# Substitutions in a minibinder against a transglycosylase SLT domain protein

The starting design is a 93-residue minibinder that rests its second and fourth helices against a transglycosylase SLT domain-containing protein.

Target sequence: MRTTLKLFLPIIIALSITFTSTAQPKGSFISEEAQEICVKYGEEYDICPELFMAMIEKESSGRPDVESGGCKGLMQISDRWHKDRMERLGVTDIYSVDGNIHVGADYLSELFEKYCDVGIALMVYHGEKNATTKTELSDYADWILTRSAELERMNGK

Starting binder: MSFKEKLDAVKAKAGEPDFPKNLKRFVRERTQDILMNIENYSEEEANEVFDLLKELLKELDPDSDLQLFLKTATKQQERMYKKKDRAYKRRLQ

Backbone model:
């Protein structure tokens, strides 16, 4: 299970310093290495890398070593559920920055090809009940899309 | 009802309390319909719909989180037509 408490800590701190931080965010707070790997797999899968960056912020707060409910690392990958994907991609260490993002990007790409709606793909990725039949985006999917757009603006896009 | 008529019907509801949600639903449903039924649309037809949706968002909600959604859907539409074209060329060999 992904802990919402870790996500709230960065948000609370940002809100607490808002008066002095109007120009403070200069892109994602995740590591430079993680951002570079998001770009790498964004190019491979033709997905905006800021989408992966937003997912990493939400899923793990940028921490590559976290585990919650069997979900592991930056994009909270279940290696049990993605065993065949990991074998196909040659990923042996799901906690590695490159391997974790690679599996997450490959999975998200598959979901978007299948459902043709990035919002549905995000909700399925998150494991939400009735994800493919909802008429409105969940808070998770909406946050990811909103944050991704914000990160693109910060990156000059 | 044509896409332009559906578009005009959505625009006529601007100012209603639920318009932001209804606009989001309209954009998502139209893009998904094209992508899931790509064989029923020429590339020109698909491009026209996507261009009109981009104009709609620019006019009515230019800072919308739907800009990333529409950008992602546009990239997928382009990939699908490229795959279709490559498959056709392989059959000719």
């Amino acid at each position: 299970m992904r802990t919402t408490l870790k996500l709230f800590l960065p948000i609370i701190i940002a809100l607490s310093i808002t008066f002095t931080s109007t120009a403070q965010p200069k892109g994602s707070f995740i590591s430079e290495e993680a951002q570079e790997i998001c770009v790498k797999y964004g190019e491979e899968y033709d997905i905006c890398p800021e989408l992966f960056m937003a997912m990493i912020e939400k899923e793990s707060s940028g921490r590559p070593d976290v585990e919650s409910g069997g979900c592991k690392g930056l994009m909270q990958i279940s290696d049990r559920w993605h065993k065949d994907r990991m074998e196909r991609l040659g990923v042996t260490d799901i906690y590695s920055v490159d391997g974790n993002i690679h599996v997450g990007a490959d999975y998200l790409s598959e979901l978007f090809e299948k459902y043709c709606d990035v919002g549905i793909a995000l909700m399925v990725y998150h494991g939400e009940k009735n994800a493919t039949t909802k008429t409105e985006l969940s808070d998770y999917a909406d946050w990811i899309l909103t944050r991704s757009a914000e990160l693109e603006r910060m990156n000059g896009k | 009802m044509s896409f332009k008529e559906k578009l005009d019907a959505v625009k006529a509801k601007a100012g209603e309390p639920d318009f932001p949600k209804n606009l989001k639903r309209f954009v998502r449903e139209r893009t998904q319909d094209i992508l899931m039924n790509i064989e029923n649309y020429s590339e020109e037809e698909a491009n026209e719909v996507f261009d009109l949706l981009k104009e709609l968002l620019k006019e009515l909600d230019p800072d919308s989180d739907l800009q990333l959604f529409l950008k992602t859907a546009t990239k997928q539409q382009e990939r699908m037509y490229k795959k279709k074209d490559r498959a056709y060329k392989r059959r000719l060999q």

The binder's helix 2 runs past target Cys116, Asp117 and Leu137. Helix 4 covers a largely nonpolar patch that includes target Cys48, Phe112 and Val118, with salt bridges to acidic residues around it. All structures here are predicted, and the outcomes are computed from their interfaces rather than measured. Each variant is built on and compared with the running best, initially the starting design.

## Lys24Tyr/Gln76Leu

Q: Binder Lys24 forms a salt bridge with target Asp142, while Gln76 lies against target Phe112 and hydrogen-bonds to its backbone. What happens with tyrosine and leucine in their places?

A: The variant ranks far lower, and the model cannot place it reliably. Tyrosine lacks the charge and leucine the hydrogen-bonding side chain, so either loss could be responsible.

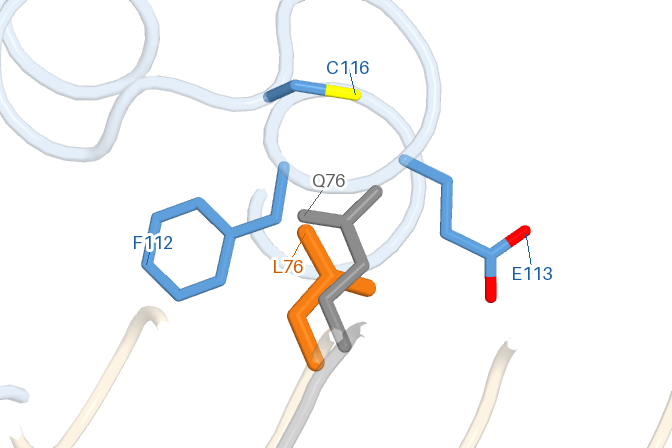
Gln76Leu near target Phe112, Glu113 and Cys116, with the old side chain gray, the new one orange and target residues blue. The close-ups each come from a single predicted structure, whose polar contacts are dashed; only those that persist from model to model count as bonds in the text.

## Arg28Val

Q: Binder Arg28 pairs with target Asp117 and leans on Leu137. How does valine do here?

A: By the model, this variant is far less likely to bind, and its position is uncertain. Short, uncharged valine probably cannot replace either the salt bridge or the arginine's reach.

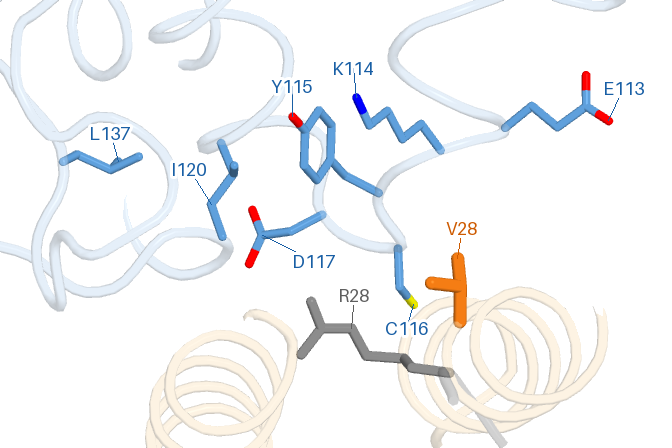
Arg28Val with target Cys116, Asp117 and Leu137 among the residues drawn.

## Arg28Val/Gln76Ile

Q: What if Arg28Val is combined with isoleucine at binder Gln76, the hydrogen-bond partner of target Phe112?

A: The ranking again falls steeply, with no dependable placement. Arg28Val does this alone, so the isoleucine's effect cannot be separated.

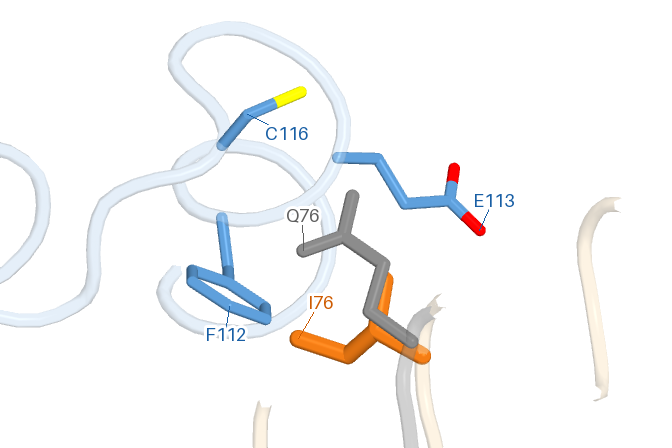
Gln76Ile, laid onto the earlier pose, near target Phe112, Glu113 and Cys116.

## Arg79Tyr

Q: Binder Arg79 rests against target Asp46, forming a salt bridge and a hydrogen bond to its backbone. What does tyrosine do?

A: It is expected to hurt badly, and no trustworthy arrangement emerges. A neutral ring is probably a poor substitute for a flexible positive side chain beside this aspartate.

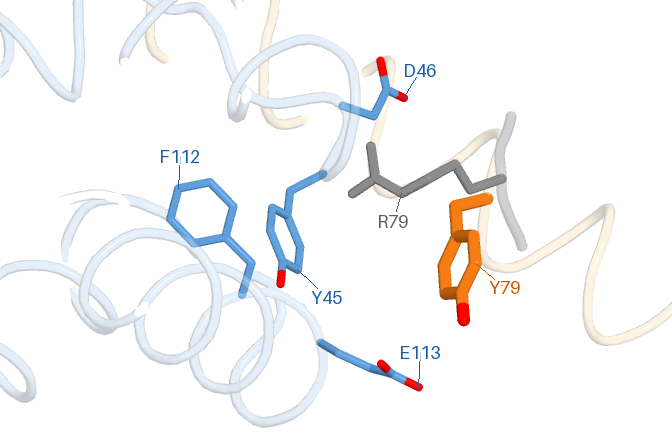
Arg79Tyr near target Tyr45, Asp46, Phe112 and Glu113.

## Thr72Asp

Q: Binder Thr72 touches target Phe112 and Val118. How does aspartate, of similar size, compare?

A: It ranks far lower, leaving the binder's position unresolved. The likely cost is burying a negative charge against nonpolar side chains that cannot replace the water around it.

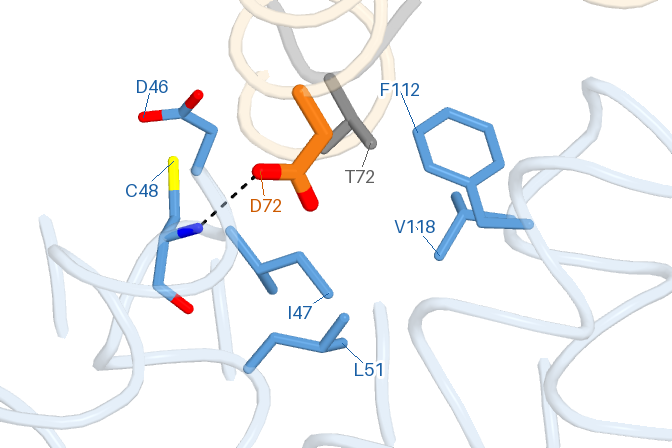
Thr72Asp near target Ile47, Cys48, Phe112 and Val118.

## Met36Phe/Gln76Val

Q: Binder Met36 contacts target Cys116, and Gln76 bonds to the backbone of target Phe112. What follows from phenylalanine and valine at these positions?

A: Binding becomes much less likely, by the model, which settles on no convincing complex. The rigid ring may fit poorly, or the lost hydrogen bond may matter. The starting design remains the running best.

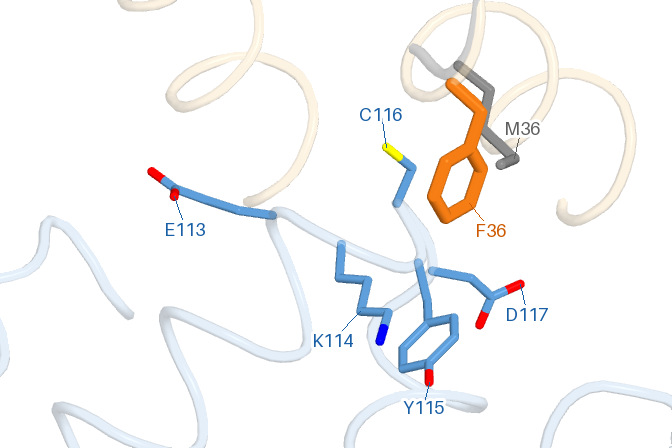
Met36Phe, laid onto the earlier pose, near target Tyr115, Cys116 and Asp117.

## Leu68Phe

Q: Binder Leu68 sits against target Cys48, Ser148 and Glu152. What is the effect of a larger, aromatic side chain?

A: The variant ranks far higher and becomes the running best. Phe68 keeps those neighbors and also reaches target Leu51, Leu145 and Ala149. The ring probably fills a nonpolar hollow that leucine leaves partly empty.

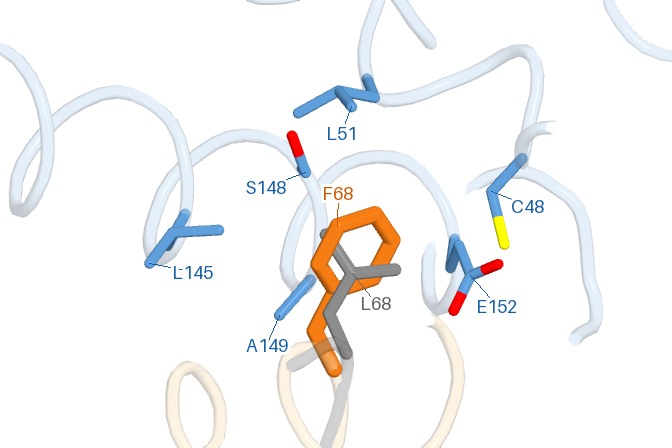
Leu68Phe among target Cys48, Leu51, Leu145, Ser148, Ala149 and Glu152.

## Leu35Val/Thr72Met

Q: In the running best, binder Leu35 touches target Cys116 and Thr72 touches target Val118. How do valine and methionine, respectively, fare?

A: The pair is expected to help, and both are carried forward. Val35 still meets Cys116, while Met72 extends across target Ile47, Cys48, Phe112 and Val118. A flexible nonpolar chain plausibly suits this surface better than aspartate, although neither substitution is tested alone.

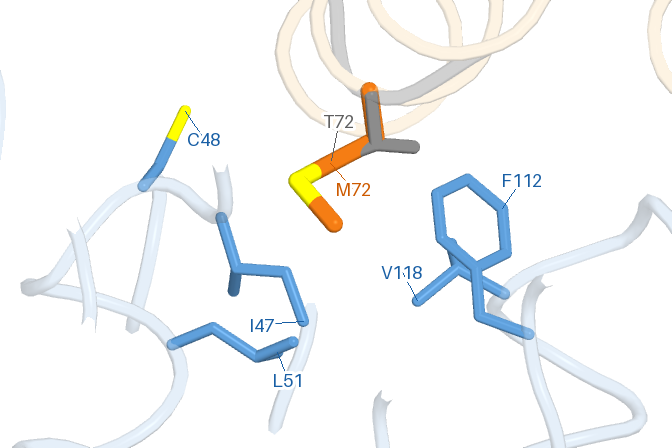
Thr72Met among target Ile47, Cys48, Leu51, Phe112 and Val118.

## Ala87Lys

Q: Binder Ala87, in helix 4, has no persistent contact with the target. What does lysine change?

A: The ranking is essentially unchanged, and the substitution is not kept. Lys87 also finds no steady partner, so its charge presumably adds little.

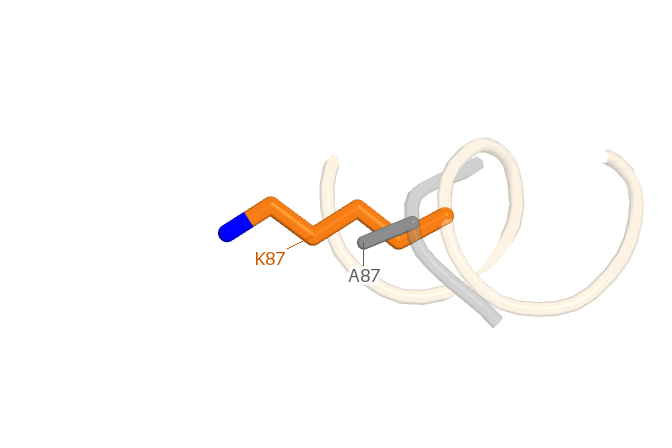
Ala87Lys, with no target residue close enough to draw.

## Gln67Tyr

Q: Binder Gln67, also in helix 4, likewise lacks a steady target contact. How does tyrosine perform there?

A: This variant is more likely to bind, by the model, and becomes the running best. Tyr67 only grazes target Arg153, but the binder shifts. Its Pro62 backbone now hydrogen-bonds to Arg153, and its Gln32 meets target Asp117. Binder Asp65 leaves target Leu145 and trades one like-charged neighbor, Asp142, for another, Glu150. Binder Arg28 loses a hydrogen bond to the target's Thr135 backbone.

Along helix 4, Met72 takes over the hollow that Phe68 occupied, and Phe68 moves toward Arg153. The gain may come from this rearrangement, since the tyrosine's own contact explains little.

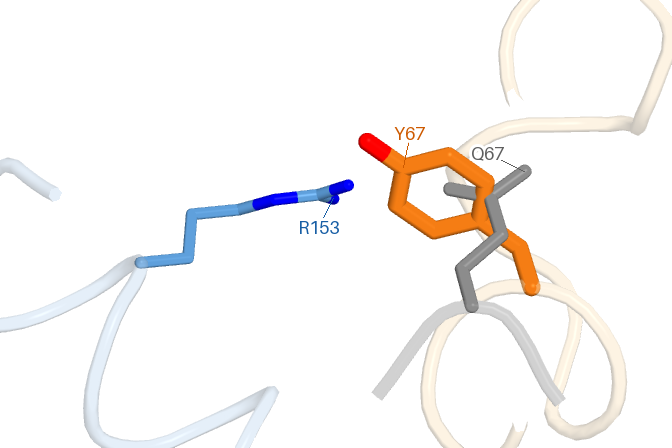
Gln67Tyr beside target Arg153, with the old binder laid onto the new pose.

## Lys21Glu

Q: Binder Lys21 lies against target Glu136. What does reversing its charge do?

A: The variant ranks about level and is not kept. Glu21 sits near the like charge of target Asp142, and binder Lys83 and Lys84 lose their bonds to target Glu113. These contacts appear to carry little weight.

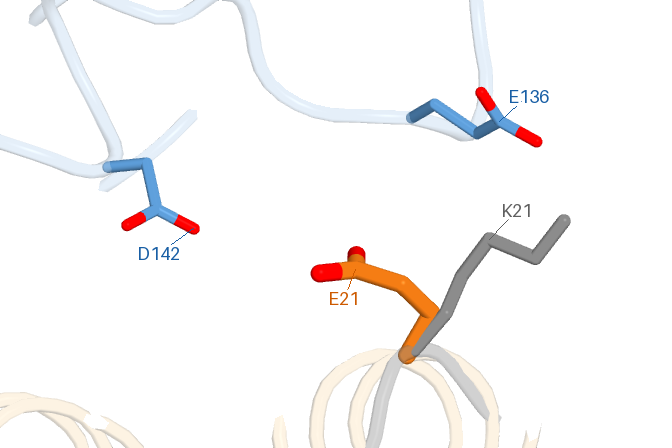
Lys21Glu near target Glu136 and Asp142.

## Phe69Tyr

Q: Binder Phe69 now contacts target Leu137, Asp142 and Leu145. What comes of adding a hydroxyl?

A: It is expected neither to help nor to hurt, so phenylalanine stays. Tyr69 keeps the same neighbors, suggesting that the shared ring does the work. Elsewhere, binder Arg28 regains its bond to target Thr135 and Gln77 meets target Asp117, while Lys84 loses its bond to Glu113.

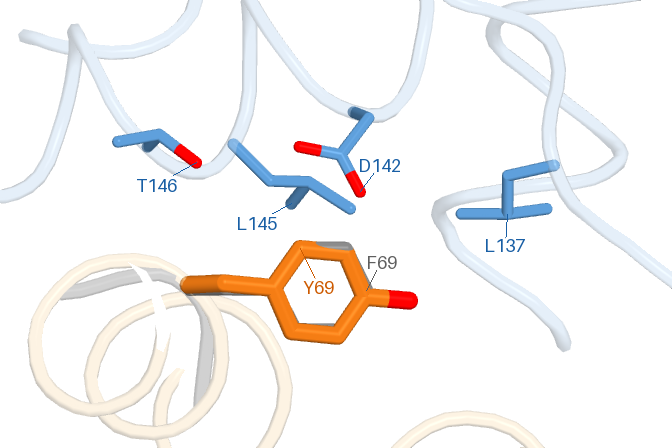
Phe69Tyr near target Leu137, Asp142, Leu145 and Thr146.

## Gln32Lys

Q: Binder Gln32 hydrogen-bonds to the backbone of target Tyr115 and touches Cys116 and Asp117. How does lysine compare?

A: The two rank about equally, and glutamine is retained. Lys32 still touches Cys116 and Asp117, but loses the hydrogen bond and forms no salt bridge. The binder's bonds from Lys83 and Lys84 to target Glu113 also disappear, apparently at little cost.

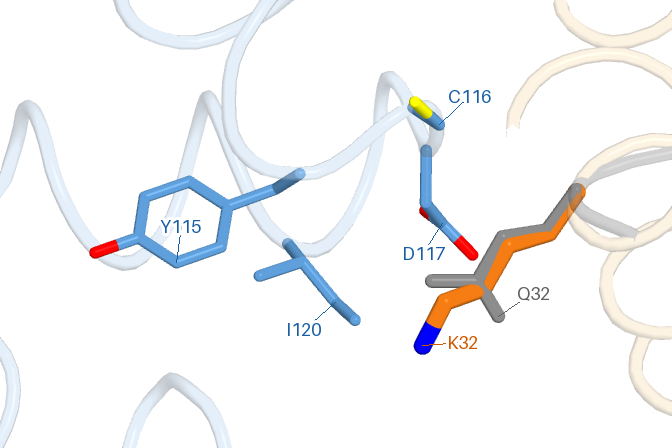
Gln32Lys near target Tyr115, Cys116, Asp117 and Ile120.

## Arg25Lys

Q: Binder Arg25 only brushes target Thr135. What happens with lysine?

A: By the model, binding is about as likely as before, and the running best stands. Lys25 makes the same glancing contact, as might be expected for a conservative swap at the rim. Binder Lys84 again loses its bond to target Glu113.

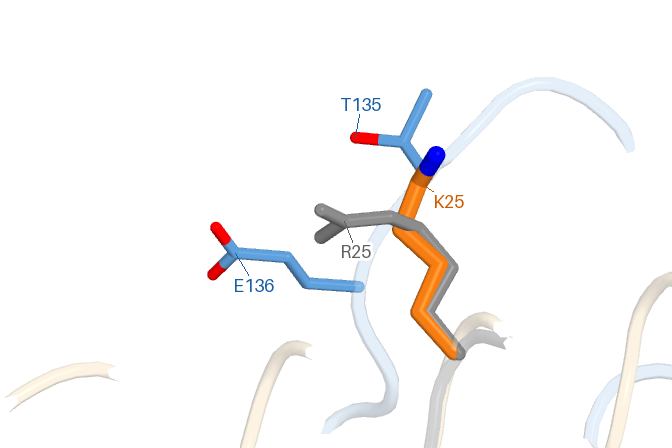
Arg25Lys near target Thr135 and Glu136.

## Gln32Glu

Q: What if binder Gln32, bonded to target Tyr115 and touching Cys116 and Asp117, becomes glutamate?

A: The ranking holds steady, and the substitution is left behind. Glu32 keeps touching Cys116 and Asp117 despite the latter's like charge, but the Tyr115 bond goes, as does the bond from binder Lys84 to target Glu113. With either charge tolerated, contact along the side chain may matter more than its tip.

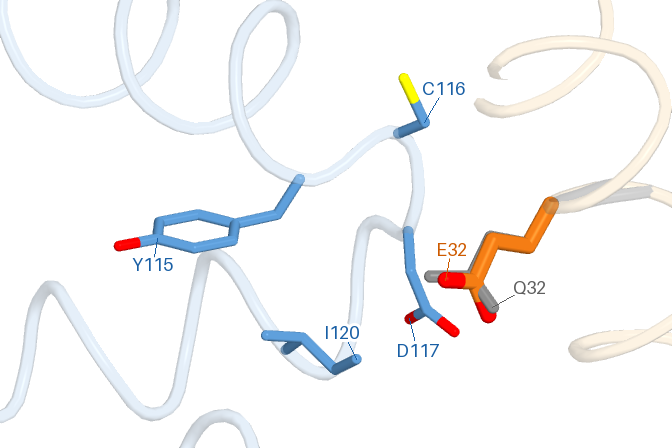
Gln32Glu near target Tyr115, Cys116 and Asp117, with the old binder laid onto the new pose.

## Ala73Arg/Lys83Arg

Q: Binder Ala73 lightly touches target Val118 and Leu145, and Lys83 forms a salt bridge with target Glu113. What does arginine at both positions do?

A: No real change is predicted, and neither is kept. Arg73 pairs with target Asp117, while Arg83 meets target Tyr45 and bridges Asp46 and Glu113. However, binder Arg28 leaves Asp117 and Leu137 for target Ile120 and the Lys134 backbone, and Lys84 loses its Glu113 bond. Gains and losses may cancel, with one arginine replacing another at Asp117.

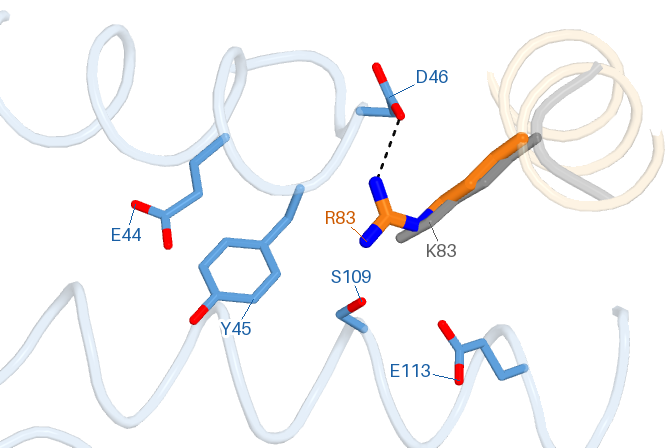
Lys83Arg near target Tyr45, Asp46 and Glu113.

## Lys21Tyr/Met80Leu

Q: Binder Lys21 touches target Glu136, and Met80 lies across target Phe112, Cys116 and Asp117. How do tyrosine and leucine do, respectively?

A: The variant ranks much like the running best and does not replace it. Tyr21 still meets Glu136, and Leu80 keeps Phe112 and Cys116 but loses Asp117. Binder Gln77 picks up contact with Asp117, and Lys84 rests against target Glu113. Leucine probably preserves the useful nonpolar contact.

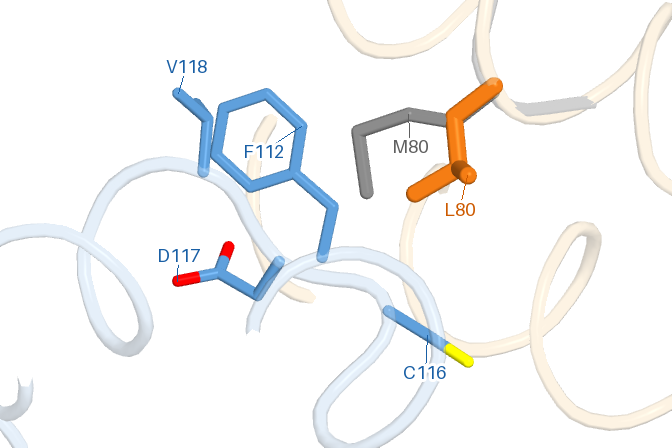
Met80Leu near target Phe112, Cys116, Asp117 and Val118.

## What this target wants from a binder

The best design overall carries Leu35Val/Gln67Tyr/Leu68Phe/Thr72Met. It ranks far higher than the start, and its interface is predicted with confidence.

Final binder: MSFKEKLDAVKAKAGEPDFPKNLKRFVRERTQDIVMNIENYSEEEANEVFDLLKELLKELDPDSDLYFFLKMATKQQERMYKKKDRAYKRRLQ

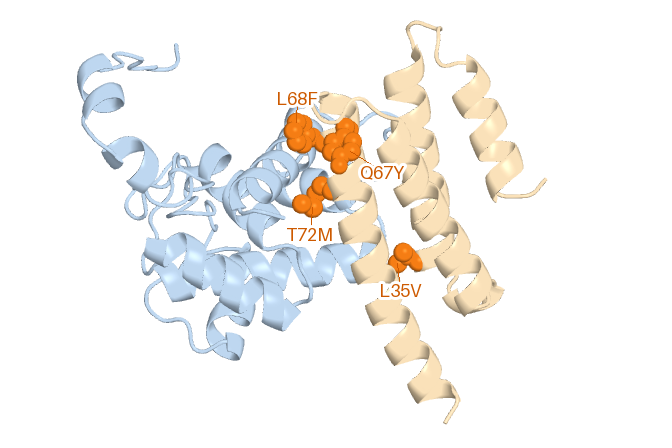
The final complex, with the target pale blue, the binder pale orange and the side chains that differ from the start as orange spheres.

The predictions favor large nonpolar side chains along the binder's helix 4. Met72 fills the hollow lined by target Cys48, Leu51, Leu145 and Ala149, with Phe68 alongside on Thr146, Ala149, Glu150 and Arg153. Either phenylalanine or tyrosine at 69 covers target Leu137 and Leu145, and methionine or leucine at 80 covers Phe112 and Cys116. Tyrosine at 67 is favored, perhaps indirectly.

Around this core, the modelled interface pairs positive binder residues with target acids: Lys24 with Asp142, Arg28 with Asp117, Lys71 and Lys75 with Glu152, and Arg86 with Asp46. Binder Gln76 ends up hydrogen-bonded to the backbone of target Asp46 and Cys48. Every variant replacing it with a nonpolar residue ranks far lower, though each carries another substitution too.

The predictions argue against aspartate at binder position 72, valine at 28 and tyrosine at 79, all tested in the starting design. Positions 21, 25, 32 and 87 tolerate the substitutions tried but gain nothing from them.